Designing a nanobody against holo-[acyl-carrier-protein] synthase

The surface this nanobody covers on holo-[acyl-carrier-protein] synthase is a patch of helices and neighbouring loops, with a mixture of nonpolar, polar and charged side chains.

Target sequence: MIVGLGTDIVEIERIEQKVPQAGDHEALAKCRLAKRVLTESEMAIFVASSKPGRYLAKRFAAKEAAAKALGTGIGRGVSFQHIEISNDANGAPQVNFSGGAAERLALLSGVRGHLSIADEKHYATATVILES

Starting nanobody: QVQLQESGGGLVQAGGSLRLSCAASGSTSRIKLMGWYRQAPGKEREFVAGILRVGFTAYADSVKGRFTISRDNDTVYLQMNSLKPEDTAVYYCAAIVEDEALSGEHIVYWGQGTQVTVSS

All structures and outcomes here are predictions, with no measured affinities behind them. Residues are numbered sequentially along each chain, rather than by an antibody scheme. Every mutation is in the binder, and each design is built on and compared with the running best.

1. Problem: In the binder's CDR3 loop, Ile96 rests against target Ile45. What does Ile96→His do? Solution: By the model, the design is more likely to bind, and it becomes the running best. His96 still meets Ile45, while binder His106 loses its hydrogen bond and packing with target Asn87. These contacts do not explain the gain.

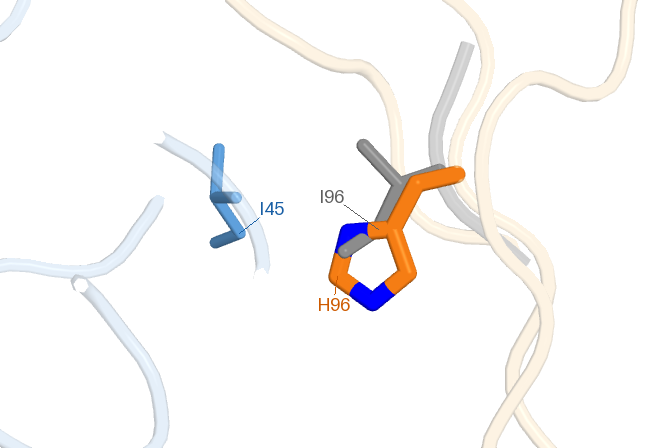
Ile96→His beside target Ile45, with the old side chain gray, the new one orange and the target blue. Each close-up shows one of several predicted models, with close polar atoms joined by dashes; the text follows the consensus of the predictions, so the two can differ.

2. Problem: Phe56 in CDR2 lies across target His25, Glu26, Ala29 and Val47. How does Phe56→Leu fare? Solution: The model finds it less likely to bind, so Phe56 stays. Leucine reaches only His25, and binder Tyr37 loses its hydrogen bond to target Ser41. The broad aromatic ring probably covers a surface that leucine cannot span.

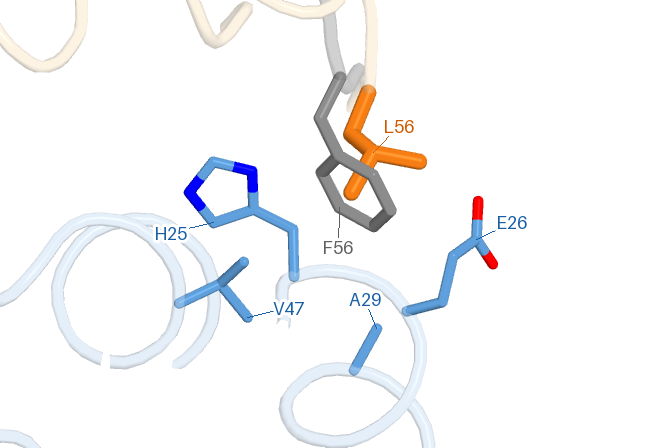
Phe56→Leu with target His25, Glu26, Ala29 and Val47.

3. Problem: Leu33 in CDR1 touches target Ala44 and Ile45, and Ser103 in CDR3 makes a backbone hydrogen bond to target Lys58. What follows from Leu33→Trp with Ser103→Lys? Solution: Binding becomes far less likely in the model, and neither mutation is kept. Trp33 holds only Ala44. Lys103 trades the backbone bond for a salt bridge to target Asp119 but sits near positive target Arg54, while binder Ile107 gains contact with target Ala89. Tryptophan's bulk, charge repulsion or both could be responsible.

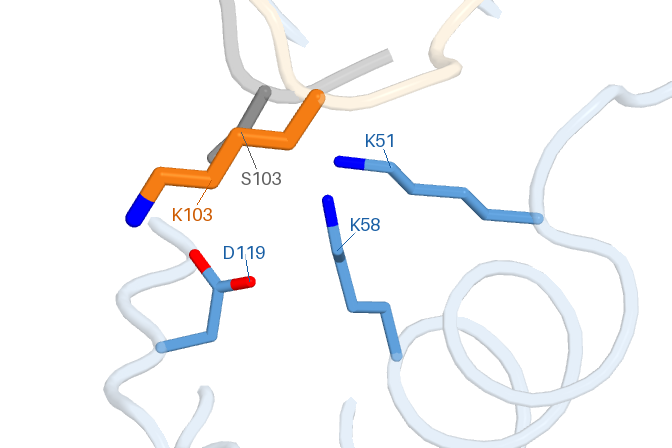
Ser103→Lys with target Lys51, Lys58 and Asp119.

4. Problem: His106 in CDR3 now leans on target Ile45. What happens with His106→Phe? Solution: This design is predicted to be more likely to bind and takes over as the running best. Phe106 keeps Ile45 and adds target Ala48 and Ser49. A larger, nonpolar ring seems to suit this largely hydrophobic end of the helix.

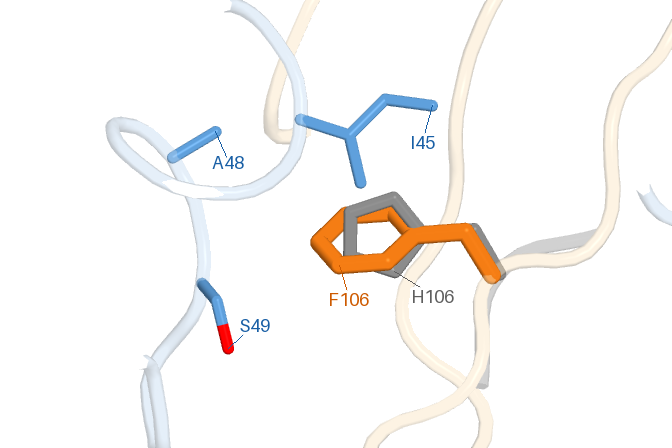
His106→Phe with target Ile45, Ala48 and Ser49.

5. Problem: In CDR3, His96 touches target Ile45, while Glu105 forms salt bridges with target Lys58 and Arg59 and a hydrogen bond with Asn87. What comes of His96→Tyr with Glu105→His? Solution: The pair leaves the nanobody far less likely to bind, by the model, and is dropped. Tyr96 keeps Ile45, but His105 offers only a hydrogen bond to the backbone of target Gly91. Binder Val54 gains target His25, while binder Phe47, Asp61 and Ser103 lose contacts with target Ala44, Glu40 and Asp119, respectively. The missing salt bridges are a plausible cause, though neither mutation is tested alone.

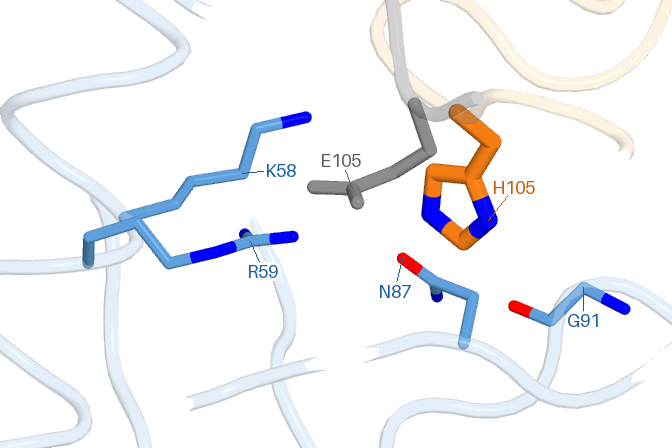
Glu105→His with target Lys58, Arg59, Asn87 and Gly91.

6. Problem: Glu98 in CDR3 sits against target Ser50, hydrogen bonding to both its side chain and its backbone. What does Glu98→His change? Solution: The model rates the design far less likely to bind, so Glu98 remains. His98 still touches and bonds to Ser50, but the backbone bond disappears, as does the bond from binder Glu105 to target Asn87. A carboxylate, with two accepting oxygens, may grip this loop in a way histidine cannot.

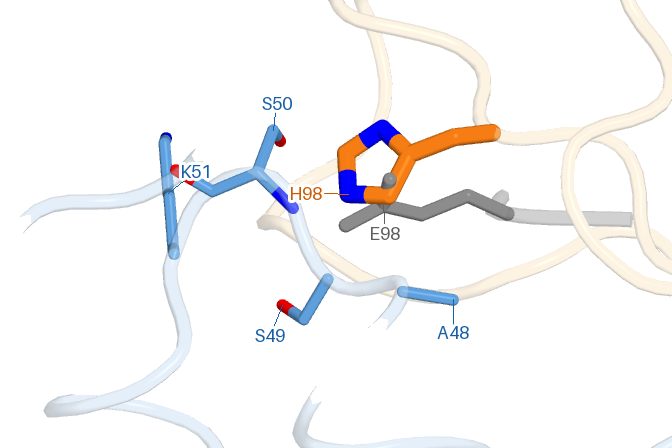
Glu98→His with target Ala48, Ser49, Ser50 and Lys51.

7. Problem: Leu52 in CDR2 contacts target His25, Val47 and Ala48, whereas Gly104 in CDR3 has no lasting partner. Where do Leu52→Ile and Gly104→Asp lead? Solution: They give a design that is less likely to bind, by the model, and both are set aside. Ile52 loses Val47, Asp104 packs and forms a salt bridge with target Lys51, and binder Phe106 exchanges target Ala48 for Tyr55. Altered packing or the loss of glycine's flexibility may outweigh the new charge pair.

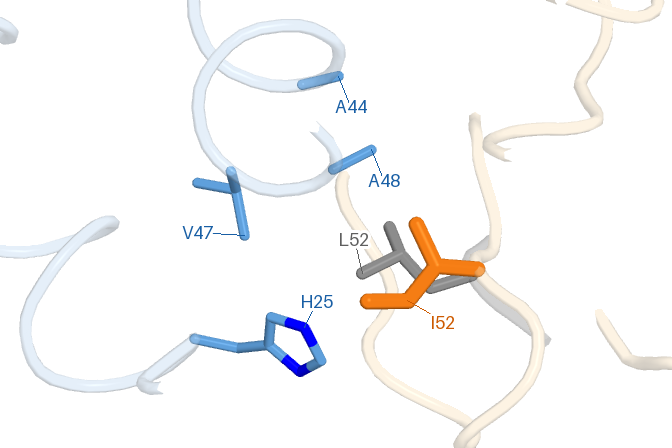
Leu52→Ile with target His25, Ala44, Val47 and Ala48.

8. Problem: Binder Phe106 covers target Ile45, Ala48 and Ser49. What is the effect of Phe106→Gln? Solution: Binding is predicted to be less likely, and phenylalanine stays. Gln106 touches only Ile45, which suggests that a flexible polar chain is a poor substitute for the ring's flat face.

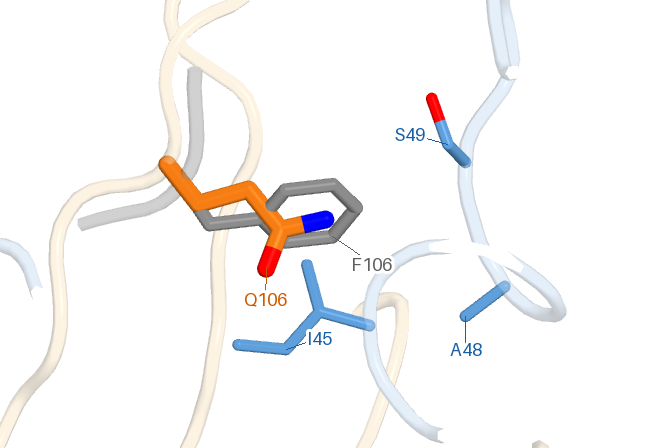
Phe106→Gln with target Ile45, Ala48 and Ser49.

9. Problem: Lys32 in CDR1 only grazes target Ala48 and Ser50. What should we expect of Lys32→Leu? Solution: By the model, this design is far less likely to bind, so Lys32 is retained. Leu32 just brushes Ala48, a change too small to explain the result. Lysine might help shape the binder's own loops, but that is conjecture.

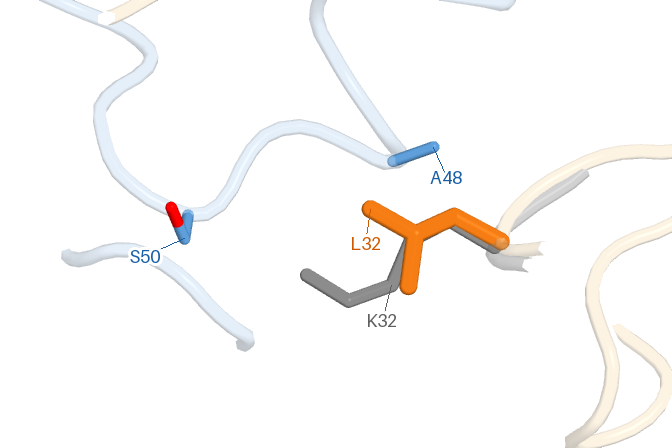
Lys32→Leu with target Ala48 and Ser50.

10. Problem: Val108 in CDR3 makes glancing contact with target Asn87. How does Val108→Ile compare? Solution: It is about as likely to bind in the model, and the running best stands. Ile108 has no persistent contact with the target, so the extra carbon apparently adds little at this edge.

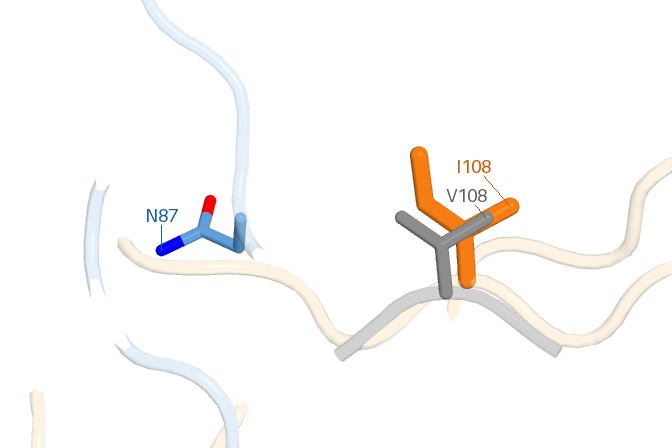
Val108→Ile with target Asn87.

11. Problem: Val54 in CDR2 skims target His25, and Ile107 in CDR3 skims target Ala89 and Gly91. What do Val54→Thr and Ile107→Thr do together? Solution: The predicted likelihood of binding hardly moves, and neither is adopted. Thr54 hydrogen bonds to His25 and Thr107 settles against Ala89, while binder Ser103 loses a hydrogen bond to target Asp119. The changes may cancel, or each may matter little.

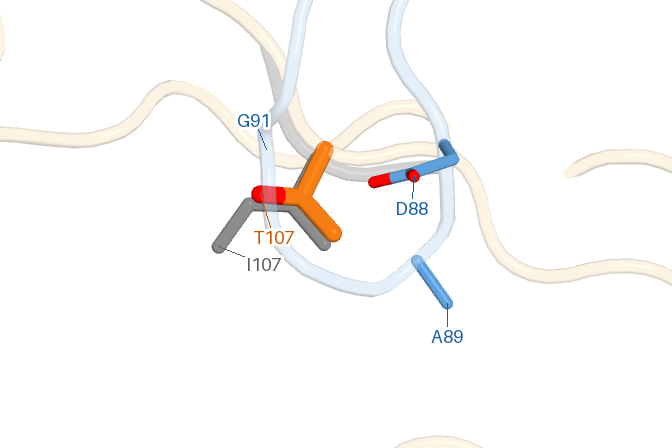
Ile107→Thr with target Asp88, Ala89 and Gly91.

12. Problem: Binder Leu52 meets target His25, Val47 and Ala48, and binder Val108 lightly touches target Asn87. What about Leu52→Gln with Val108→Thr? Solution: The model judges this design more likely to bind, and both mutations enter the running best. Gln52 gives up Val47, keeps the other two contacts and adds a hydrogen bond to His25. Thr108 brushes target Asn87, Asp88 and Ala89, while binder Ser103 loses its bond to target Asp119. The new hydrogen bond or a more polar edge could help, but the credit cannot be divided.

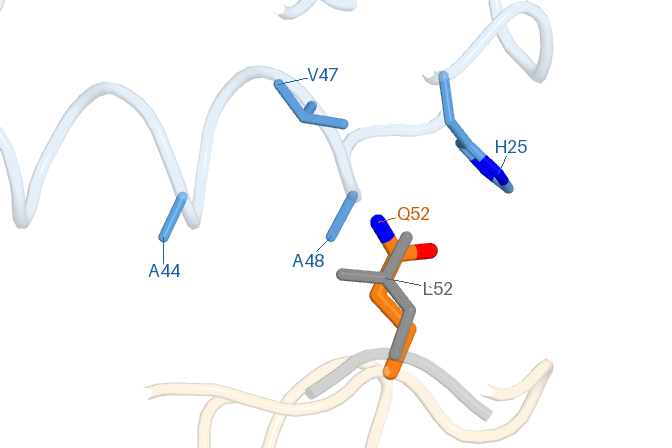
Leu52→Gln with target His25, Ala44, Val47 and Ala48.

13. Problem: In CDR2, Gln52 bonds to target His25 and rests on it and Ala48, while Ala58 scarcely reaches target Ala44. What results from Gln52→Leu with Ala58→Leu? Solution: Binding becomes more likely, by the model, making this the running best. Leu52 loses the hydrogen bond but recovers target Val47, and Leu58 lies against Ala44 and Val47. Binder Leu33, Phe56 and Ser103 gain contacts with target Ala48, Ala29 and Asp119, respectively, while binder Ile107 loses its packing with Ala89. Since position 52 simply reverts, Leu58 plausibly helps by extending the nonpolar patch, although it is not tested alone.

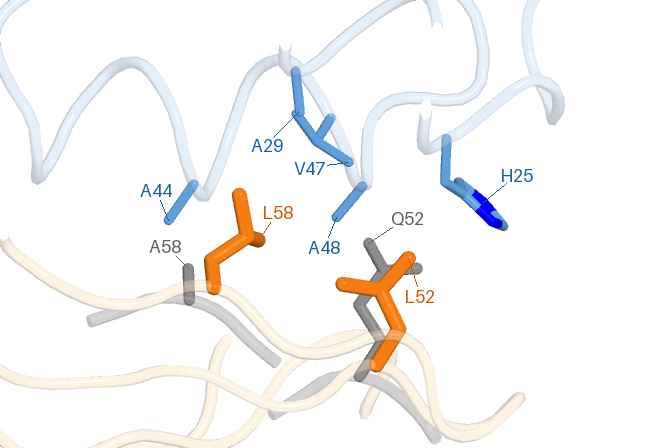
Gln52→Leu and Ala58→Leu with target His25, Ala29, Ala44, Val47 and Ala48.

14. Problem: Binder Phe56 spans target His25, Glu26, Ala29 and Val47, and binder Glu105 pairs with target Lys58 and Arg59. How do Phe56→Met and Glu105→Ser fare? Solution: The model makes this design less likely to bind, and it is discarded. Met56 retains only His25 and Glu26, and Ser105 finds no stable partner. Binder Leu33 also loses target Ala48, and binder Ser103 its bond to target Asp119. Reduced packing and lost charge pairing could both contribute.

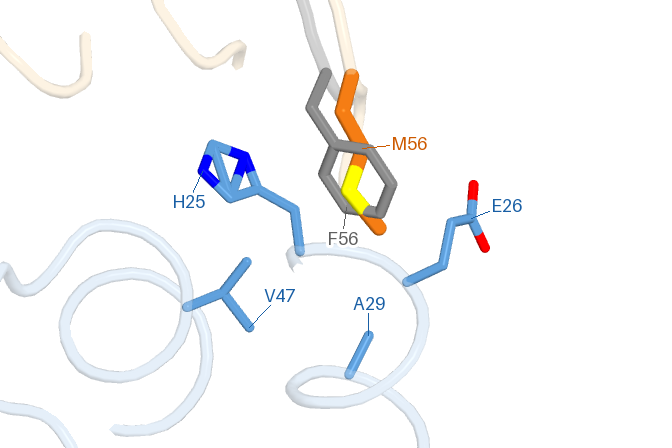
Phe56→Met with target His25, Glu26, Ala29 and Val47.

15. Problem: Binder Ser103 has a backbone hydrogen bond to target Lys58 and another hydrogen bond to target Asp119. What does Ser103→Asp bring? Solution: The design is about equally likely to bind, by the model, so serine stays. Asp103 replaces those bonds with salt bridges to target Lys51 and Arg54 but lies near negative Asp119. Repulsion and lost bonds probably offset the attraction.

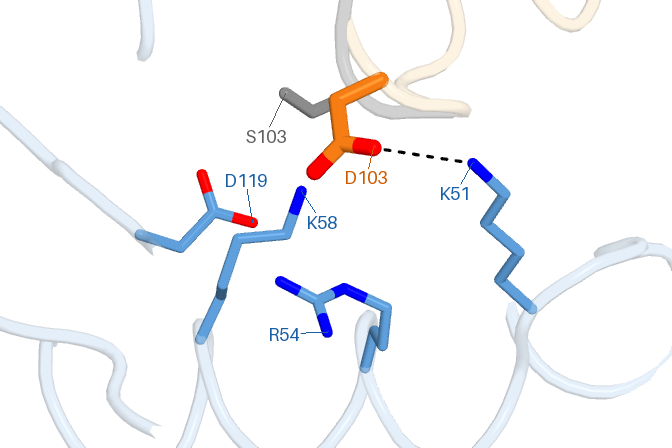
Ser103→Asp with target Lys51, Arg54, Lys58 and Asp119.

16. Problem: Binder Phe56 contacts target His25, Glu26, Ala29 and Val47, and binder Phe106 contacts target Ile45, Ala48 and Ser49. What happens with Phe56→Leu and Phe106→Val? Solution: Together they make binding less likely in the model, and both rings remain. Leu56 keeps only His25, Val106 keeps only Ile45, and binder Leu33 slips off Ala48. Lost coverage is the likely reason, though design 2 shows that Leu56 is unfavorable alone, leaving valine's share uncertain.

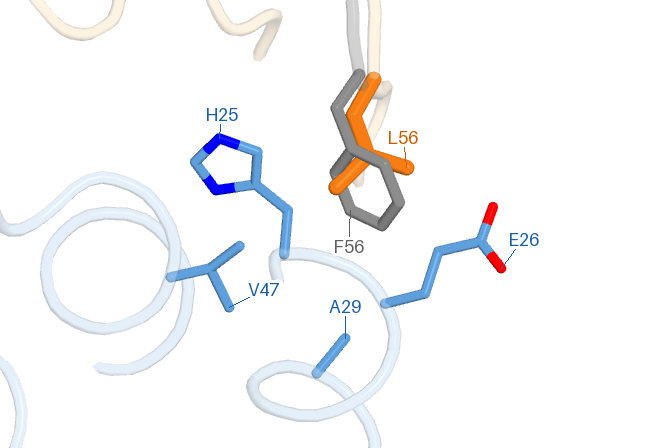
Phe56→Leu with target His25, Glu26, Ala29 and Val47.

17. Problem: With binder Phe106 on target Ile45, Ala48 and Ser49, what does Phe106→Arg do? Solution: The resulting design is less likely to bind, by the model, and is not kept. Arg106 touches only Ile45. Binder Tyr37 gains packing with target Ser41, but binder Leu33, Ser103 and Glu105 lose their links to target Ala48, Asp119 and Lys58, respectively. A positive charge seems ill suited to this nonpolar spot and may unsettle its neighbours.

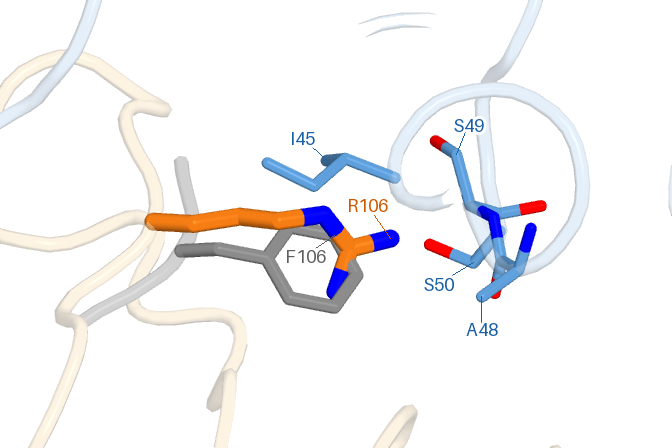
Phe106→Arg with target Ile45, Ala48, Ser49 and Ser50.

18. Problem: Glu100 in CDR3 makes no consistent contact with the target. What follows from Glu100→Leu? Solution: The model finds binding about as likely as before, and the running best is unchanged. Leu100 merely grazes target Ser50, so this position probably contributes little to the interface.

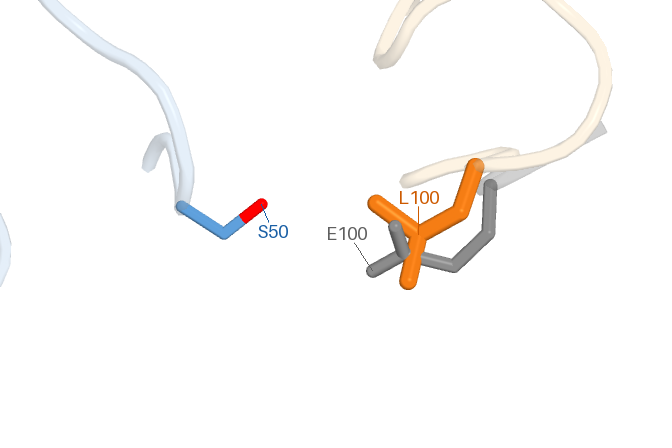
Glu100→Leu with target Ser50.

The best overall is design 13, which differs from the start by Ala58→Leu, Ile96→His, His106→Phe and Val108→Thr. By the model it is far more likely to bind than the starting nanobody, and its interface is predicted with confidence.

Final sequence: QVQLQESGGGLVQAGGSLRLSCAASGSTSRIKLMGWYRQAPGKEREFVAGILRVGFTLYADSVKGRFTISRDNDTVYLQMNSLKPEDTAVYYCAAHVEDEALSGEFITYWGQGTQVTVSS

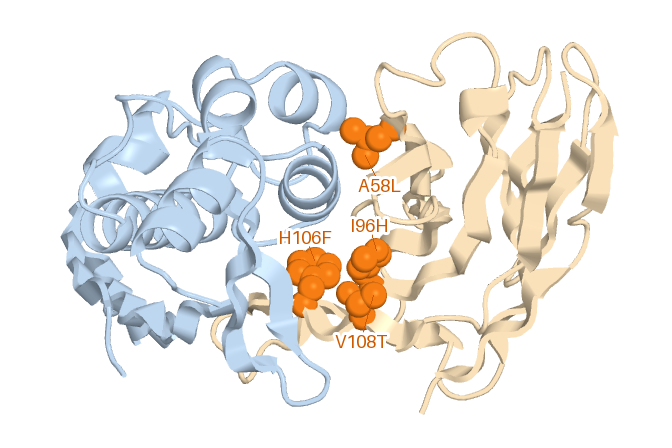
The whole final complex, with the target pale blue, the binder pale orange and the side chains that differ from the start as orange spheres.

What, then, does this target want from a binder? The predictions favor broad nonpolar coverage of target Ala44, Ile45, Val47 and Ala48, extending toward His25. The binder supplies it with leucines at 33, 52 and 58 and phenylalanines at 56 and 106, supported by framework Phe47 and Tyr37 around target Ser41. Histidine is preferred to isoleucine at binder position 96, for unclear reasons, while Leu58 and Thr108 are supported only as parts of paired mutations.

Around that core, the predictions favor binder Glu98 for hydrogen bonding to target Ser50, and designs that keep binder Glu105 opposite target Lys58 and Arg59. Small, neutral Ser103 fits among the target's mixed charges, where aspartate offers no advantage. The predictions argue against replacing either ring at 56 or 106 with a smaller or polar chain, combining bulk at 33 with a positive charge at 103, or exchanging Lys32 for leucine, however slight its contact looks. They also caution that an added salt bridge does not by itself make a design more likely to bind.